# Designing a nanobody against lysozyme

The target is a lysozyme from Alphaproteobacteria.

Target sequence: MIVSEEGLEFLVEEEGKEYKAYPDPGPSGYPWTIGVGHTGADVYPGLVWTDEQIREALINDAAVAGSIVNGHVTVPLTQSQFDALVSFVFNIGQGIPGQRDGFVWLRSGYHSTMLRKLNAGDYKGAADEFPKWANPPLPGLIRRRAKEREMFLRGIV

Starting nanobody, numbered sequentially along the chain: EVQLQASGGGLVQAGGSLRLSCAASGSTVSFDIMAWYRQSPGKERELVAKSILGQASYADSVKGRFTISNDAAKNTVDLQMNSLKPEDTAVYYCNARGFRRPGGEVLREEVWGQGTQVTVSS

Predicted starting complex, target first:
Amino acid sequence: MIVSEEGLEFLVEEEGKEYKAYPDPGPSGYPWTIGVGHTGADVYPGLVWTDEQIREALINDAAVAGSIVNGHVTVPLTQSQFDALVSFVFNIGQGIPGQRDGFVWLRSGYHSTMLRKLNAGDYKGAADEFPKWANPPLPGLIRRRAKEREMFLRGIV
Amino acid sequence: EVQLQASGGGLVQAGGSLRLSCAASGSTVSFDIMAWYRQSPGKERELVAKSILGQASYADSVKGRFTISNDAAKNTVDLQMNSLKPEDTAVYYCNARGFRRPGGEVLREEVWGQGTQVTVSS
Repeated sequence: MIVSEEGLEFLVEEEGKEYKAYPDPGPSGYPWTIGVGHTGADVYPGLVWTDEQIREALINDAAVAGSIVNGHVTVPLTQSQFDALVSFVFNIGQGIPGQRDGFVWLRSGYHSTMLRKLNAGDYKGAADEFPKWANPPLPGLIRRRAKEREMFLRGIV
Repeated sequence: EVQLQASGGGLVQAGGSLRLSCAASGSTVSFDIMAWYRQSPGKERELVAKSILGQASYADSVKGRFTISNDAAKNTVDLQMNSLKPEDTAVYYCNARGFRRPGGEVLREEVWGQGTQVTVSS
């Protein structure tokens, strides 16, 4: 599956768009961000992107998130469910055992509860995991997880 | 402060063409998602065409006949309407949404244009 136009619109709405690289508001100031939620070693203070660079990066980043979903989810997904998971993975990442919790991996080395419930066919149980991923509990992050859960549940069958 | 001005409507014969234009007036803000909606008498407003960062999509009823395009130099979004039918008769509205993140929170802006009447006679 690939992210829909509605899924790309949701990413723009939730990540915002900036031409100029900006730091994380947290104490470390990292990671630096540009475009539509793009981070990485290619982002540094003073970097400026064009509209074309922003669009290309968004499409590529959404495709990477989509490939993670396609590679680890073993049950059928509706387009709305796929788009919700892409948004989640785009924001949270897939995780790294021993280092960072994410959609696939927890620091513990286990799969996330969301992924395990989803692959067991428990769609509603997986949907209820979205609100648990609002740490720190920023109002904007809480709202985003609620919107992702709502989008995921729109695809009920 | 920022306003959208929709223009280009009018009366046209079935099979004809019109080009609608939507231009910002006042302070110019880069908009990330632009759309055209229409509302026929007795119906709810419906999405006709959308541009998400320059990527176009269309309602099934207008596919192959309508084209949305951006002109960055003029800061406009246009709707080229070809092969018009009587059922395309409606008031057409443009919409623009911008999403900025200067301080770590997303600043959301949404602006609607005034409607422009399109009437297609048979």

All structures and binding effects here are computed, and however believable, none has been measured.

## Trial 1

What happens when the nanobody changes V to E at position 29 and S to T at position 57?

The modelled interface deteriorates sharply, and the starting design remains the incumbent. V29 in CDR1 has no steady target contact, while S57 in CDR2 hydrogen-bonds to the target's E5. The variant has no reliable placement, so neither change can be singled out.

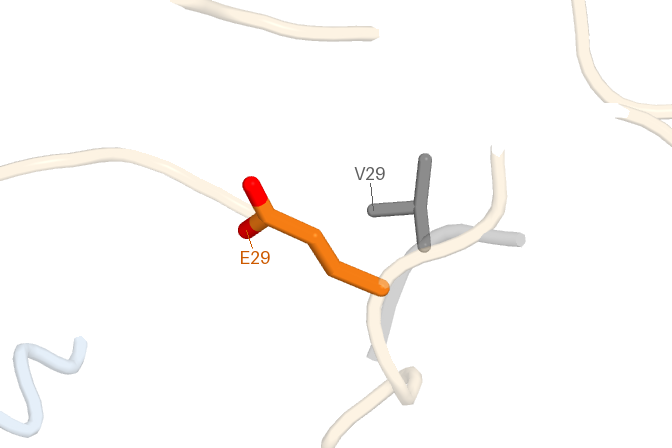
V to E at position 29, overlaid on the earlier pose, with the old side chain gray, the new one orange and no target residue (blue in later close-ups) near enough to draw. Each close-up shows one of several predicted models, with close polar atoms joined by dashes; the text goes by what most predictions agree on, which may be fewer bonds.

## Trial 2

How does CDR3 respond to R to Y at both positions 97 and 101?

The modelled interface deteriorates badly, leaving no dependable pose. The incumbent's R97 forms salt bridges with the target's E9 and E13. Its R101 pairs with target E15, hydrogen-bonds to E15 and E18, and rests against Y22. Tyrosine has no positive charge to offer this acidic surface, a likely reason for the loss.

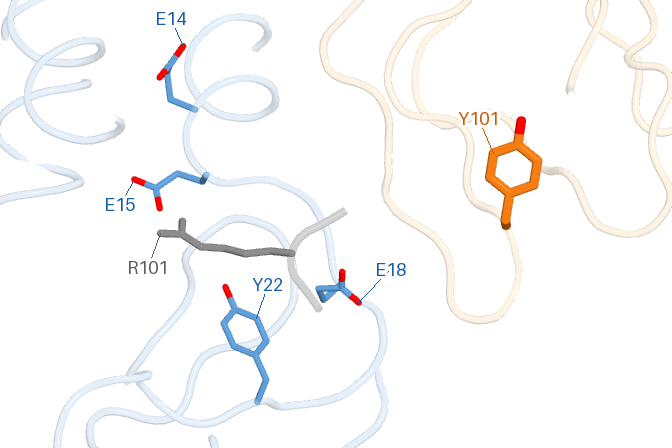
R to Y at position 101, overlaid on the earlier pose, with target E14, E15, E18 and Y22.

## Trial 3

What follows from D to Y at position 32 with R to H at position 108?

A large deterioration of the modelled interface follows, with no trustworthy pose. The incumbent's D32 pairs with target K17, and its R108 with target E14, although R108 also lies near the target's positive R143 and K147. Losing either salt bridge could be responsible.

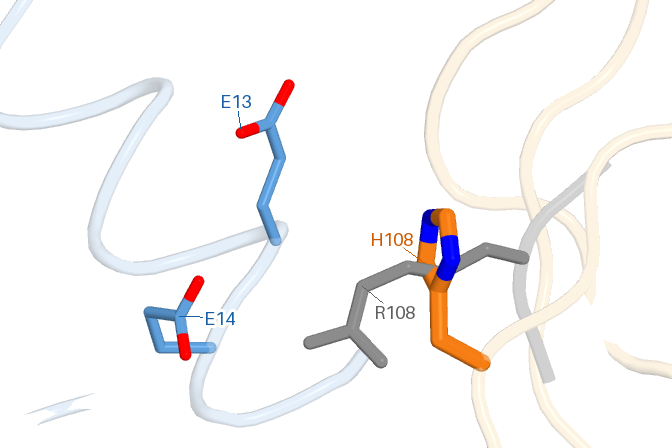
R to H at position 108, with target E13 and E14.

## Trial 4

What does F to W at position 99 do?

This change alone makes the modelled interface deteriorate severely. The incumbent's F99 lies against target V12 and E13 and makes a backbone-to-backbone hydrogen bond with K17. With tryptophan no convincing pose emerges, which suggests that the larger ring does not fit.

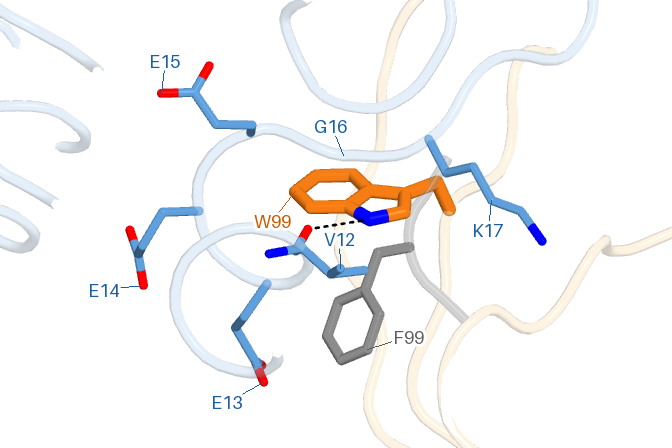
F to W at position 99, with target V12 through K17.

## Trial 5

What comes of V to E at position 29, I to L at position 52 and E to L at position 109?

The modelled interface improves, and this variant becomes the incumbent. In CDR2, I52 touched target E5 and E9, whereas L52 meets L8 and E9 and hydrogen-bonds through its backbone to R55. The nanobody's E29 only grazes target K17 and Y19, and position 109 has no steady contact before or after.

Elsewhere, the nanobody's E105 gains a salt bridge to target R143, while its R101 loses the one to E15. Leucine's different branching may suit the nonpolar target L8, but the credit cannot be divided.

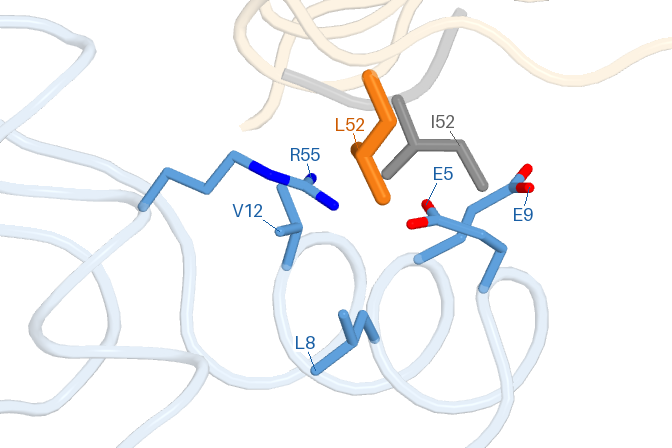
I to L at position 52, with target E5, L8, E9, V12 and R55.

## Trial 6

How does the design fare with R to Y at position 97, F to V at position 99 and R to Y at position 100?

The modelled interface deteriorates drastically, and no pose can be trusted. These changes remove the arginines that pair with target E9, E13 and E18, and shrink the side chain covering V12. Any of these losses might account for the result.

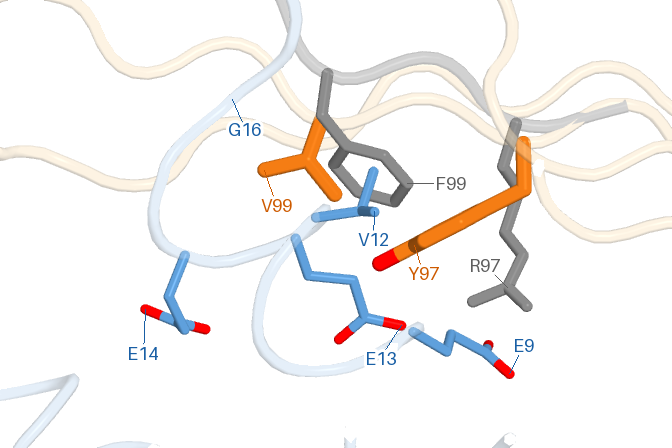
R to Y at position 97 and F to V at position 99, overlaid on the earlier pose, with target E9, V12, E13, E14 and G16.

## Trial 7

What is the effect of E to Y at position 29, D to A at position 32 and Q to L at position 55?

The modelled interface deteriorates greatly. The pose shifts, and the nanobody's Y29 finds no steady partner. Its A32 still touches target K17 but loses the salt bridge and the contact with V12. Position 55 lies against target R55 before and after. The missing charge at 32 is a plausible, unproven cause.

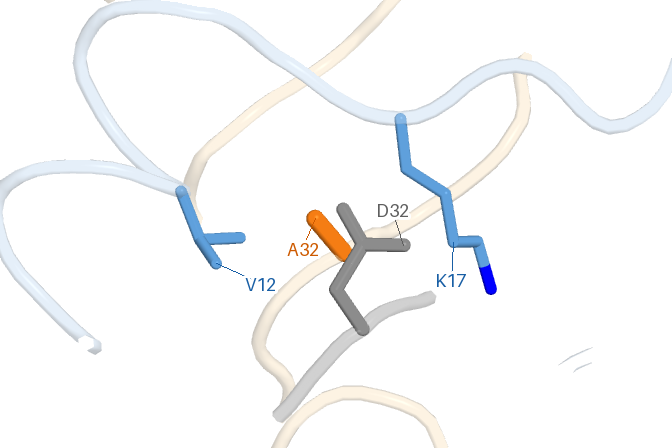
D to A at position 32, with target V12 and K17.

## Trial 8

Where does L to Y at position 53 lead?

It leads to a deterioration of the modelled interface, so the incumbent stays. L53 sits against target K17 and R55, while tyrosine contacts R55 and L58. The nanobody's L52 and Q55 lose contacts with target R55, and its E105 no longer pairs with R143. The bulkier ring may unsettle its neighbours, despite some new contacts elsewhere.

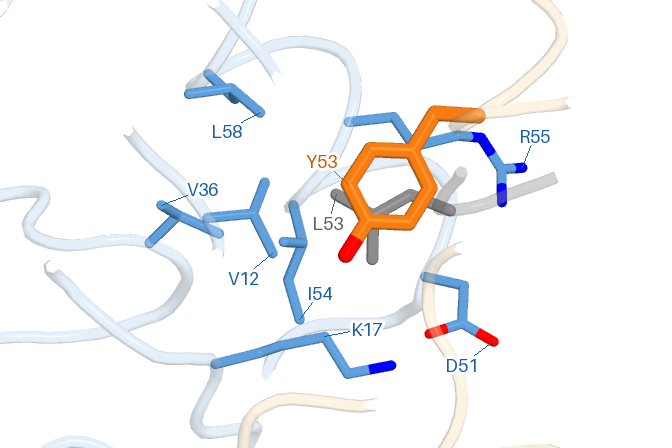
L to Y at position 53, with nearby target residues including K17, R55 and L58.

## Trial 9

What do P to R at position 102 and G to Y at position 104 bring?

Together they improve the modelled interface, giving a new incumbent. G104 had no steady contact, but Y104 lies against target P25 and L138 and hydrogen-bonds to the backbone of G26. The nanobody's R102 loses proline's faint contact with target E18, and its R101 regains the salt bridge to E15. A ring covering nonpolar surface is the likelier contributor, though removing proline could also reshape CDR3.

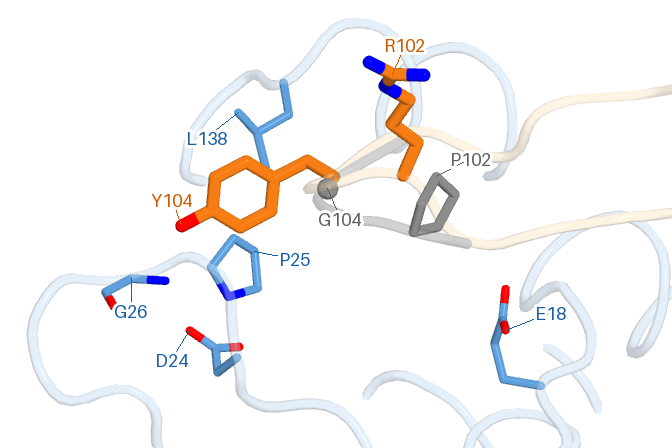
G to Y at position 104 and P to R at position 102, with target E18, D24, P25, G26 and L138.

## Trial 10

What difference does Y to F at position 104 make?

The modelled interface is essentially unchanged, and the incumbent keeps tyrosine. Phenylalanine gives up the hydrogen bond to target G26 but still covers P25 and L138, so the ring appears to matter more than the hydroxyl.

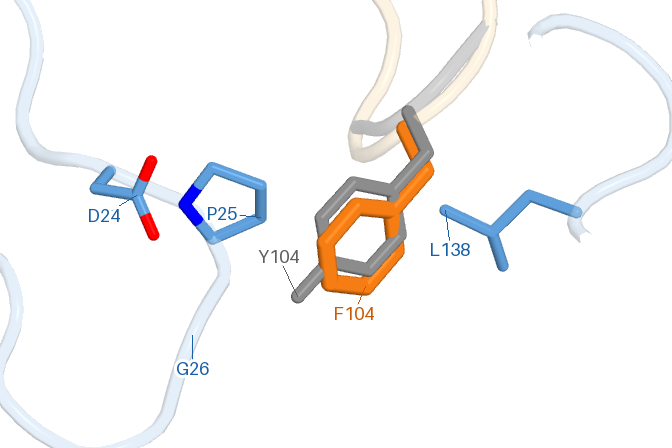
Y to F at position 104, with target D24, P25, G26 and L138.

## Trial 11

What results from R to H at position 97 with R to Y at position 101?

The modelled interface deteriorates steeply, with no credible pose. Histidine is shorter than arginine and mostly uncharged, so it is probably a poor partner for target E9 and E13. Tyrosine again removes the charge facing target E15, which leaves the blame unresolved.

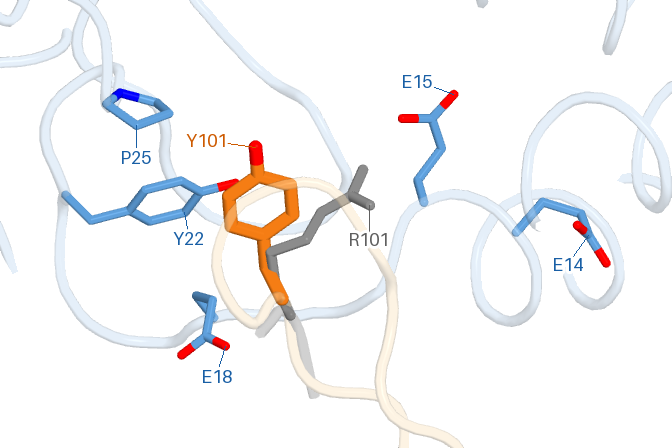
R to Y at position 101, with target E14, E15, E18, Y22 and P25.

## Trial 12

How do D to E at position 32, I to H at position 33 and E to Q at position 105 play out?

They cause a major deterioration of the modelled interface, and the pose becomes uncertain. The changes lengthen the acid facing target K17, put a polar ring where isoleucine touches target E9, and neutralize the partner of target R143. Their effects cannot be separated.

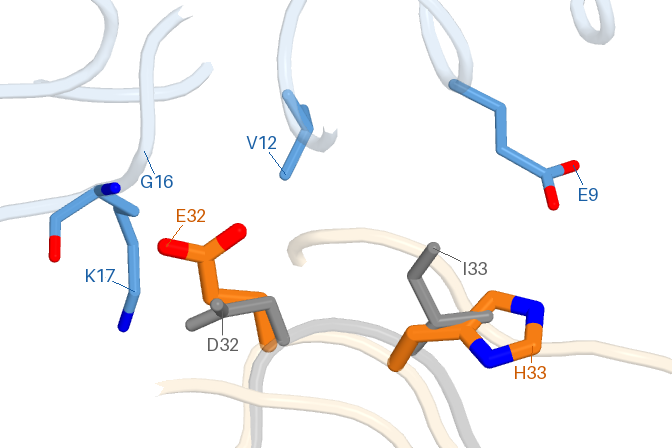
D to E at position 32 and I to H at position 33, overlaid on the earlier pose, with target E9, V12, G16 and K17.

## Trial 13

What happens with Q to L at position 55 on its own?

The modelled interface improves, and the change is carried forward. Glutamine hydrogen-bonded to target R55 and rested against it. Leucine drops that bond, keeps the packing and also reaches target I59, so nonpolar contact seems more valuable here. This makes the same change an unlikely culprit in trial 7.

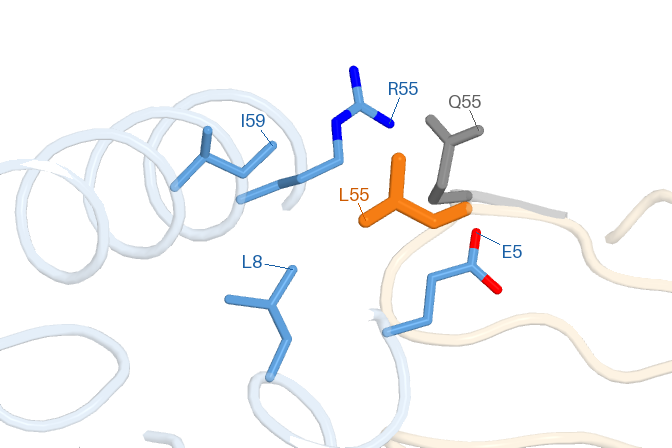
Q to L at position 55, with target E5, L8, R55 and I59.

## Trial 14

What is the result of S to N at position 30?

The modelled interface holds level, and the incumbent stands. Asparagine loses serine's contact with target Y19, while the nanobody's R108 pairs with target E14 but approaches the like-charged K147. The Y19 contact may be dispensable, or its loss may be offset.

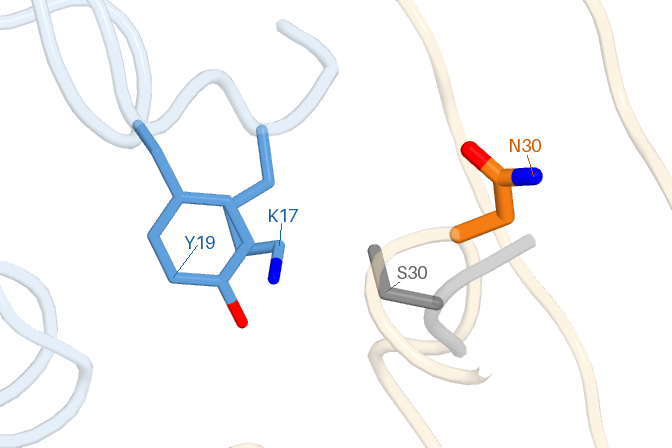
S to N at position 30, with target K17 and Y19.

## Trial 15

What about S to T at position 57 with L to E at position 107?

Little changes in the modelled interface, and neither change is kept. Threonine, with its extra methyl group, sits against target E5, which serine only brushed. Position 107 has no steady contact either way. Both changes from trial 1 have now been tolerated in other settings, and the contacts do not explain that earlier result.

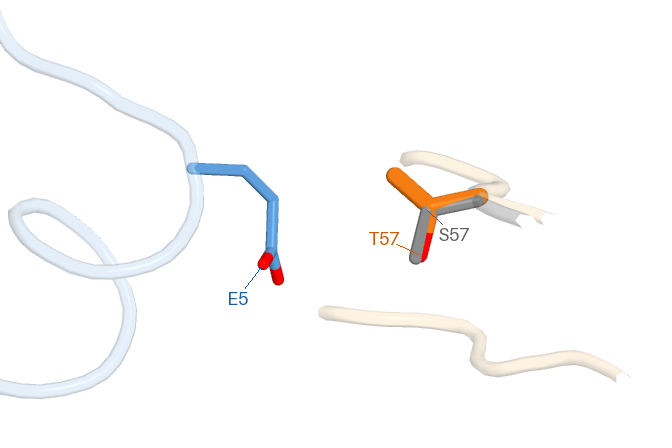
S to T at position 57, with target E5.

## Trial 16

What comes of S to I at position 30, D to E at position 32 and Y to F at position 104?

The modelled interface deteriorates, so the incumbent is retained. The nanobody's I30 loses contact with target Y19, its E32 keeps the salt bridge to K17, and its F104 loses the hydrogen bond to G26. Its L53 also stops packing against target R55. Phenylalanine alone made little difference earlier, which points tentatively to the other changes or to the combination.

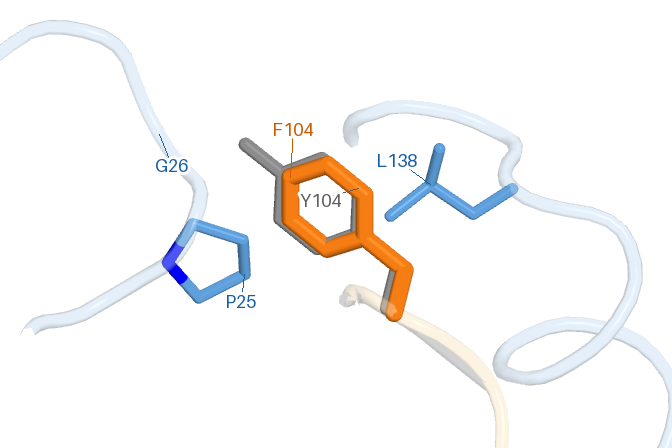
Y to F at position 104, with target P25, G26 and L138.

## What this target wants

The best design comes from trial 13 and carries the changes of trials 5, 9 and 13. Its modelled interface is greatly improved over the start and is predicted with confidence.

Final nanobody: EVQLQASGGGLVQAGGSLRLSCAASGSTESFDIMAWYRQSPGKERELVAKSLLGLASYADSVKGRFTISNDAAKNTVDLQMNSLKPEDTAVYYCNARGFRRRGYEVLRLEVWGQGTQVTVSS

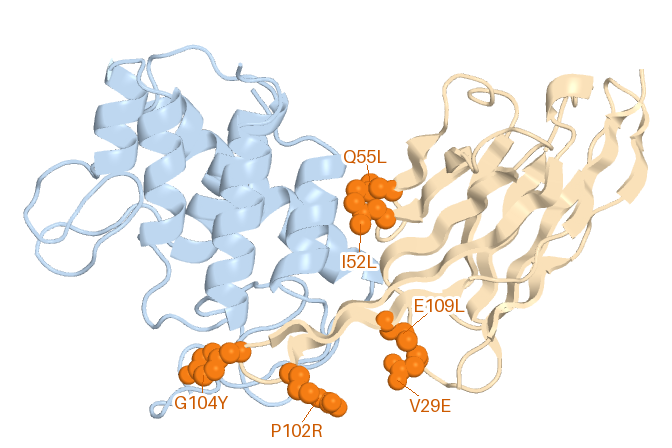
The final complex, with the target pale blue, the nanobody pale orange and side chains that differ from the start shown as orange spheres.

The predictions favor matching the target's charges. The nanobody's K50 and R97 face target E9, with R97 also reaching E13, and its R101 faces E15. Its acidic D32 and E105 meet target K17 and R143. Every variant that removed the charge at 32, 97, 101 or 105 fared far worse, though always alongside other changes.

They also favor well-fitted nonpolar side chains: phenylalanine at 99 over target V12, leucines at 52, 53 and 55 along target L8, R55 and I59, and an aromatic ring at 104 against target P25 and L138. The hydroxyl at 104 appears optional. Extra bulk at 99 or 53 is best avoided, since tryptophan at the first and tyrosine at the second each make the modelled interface deteriorate on their own.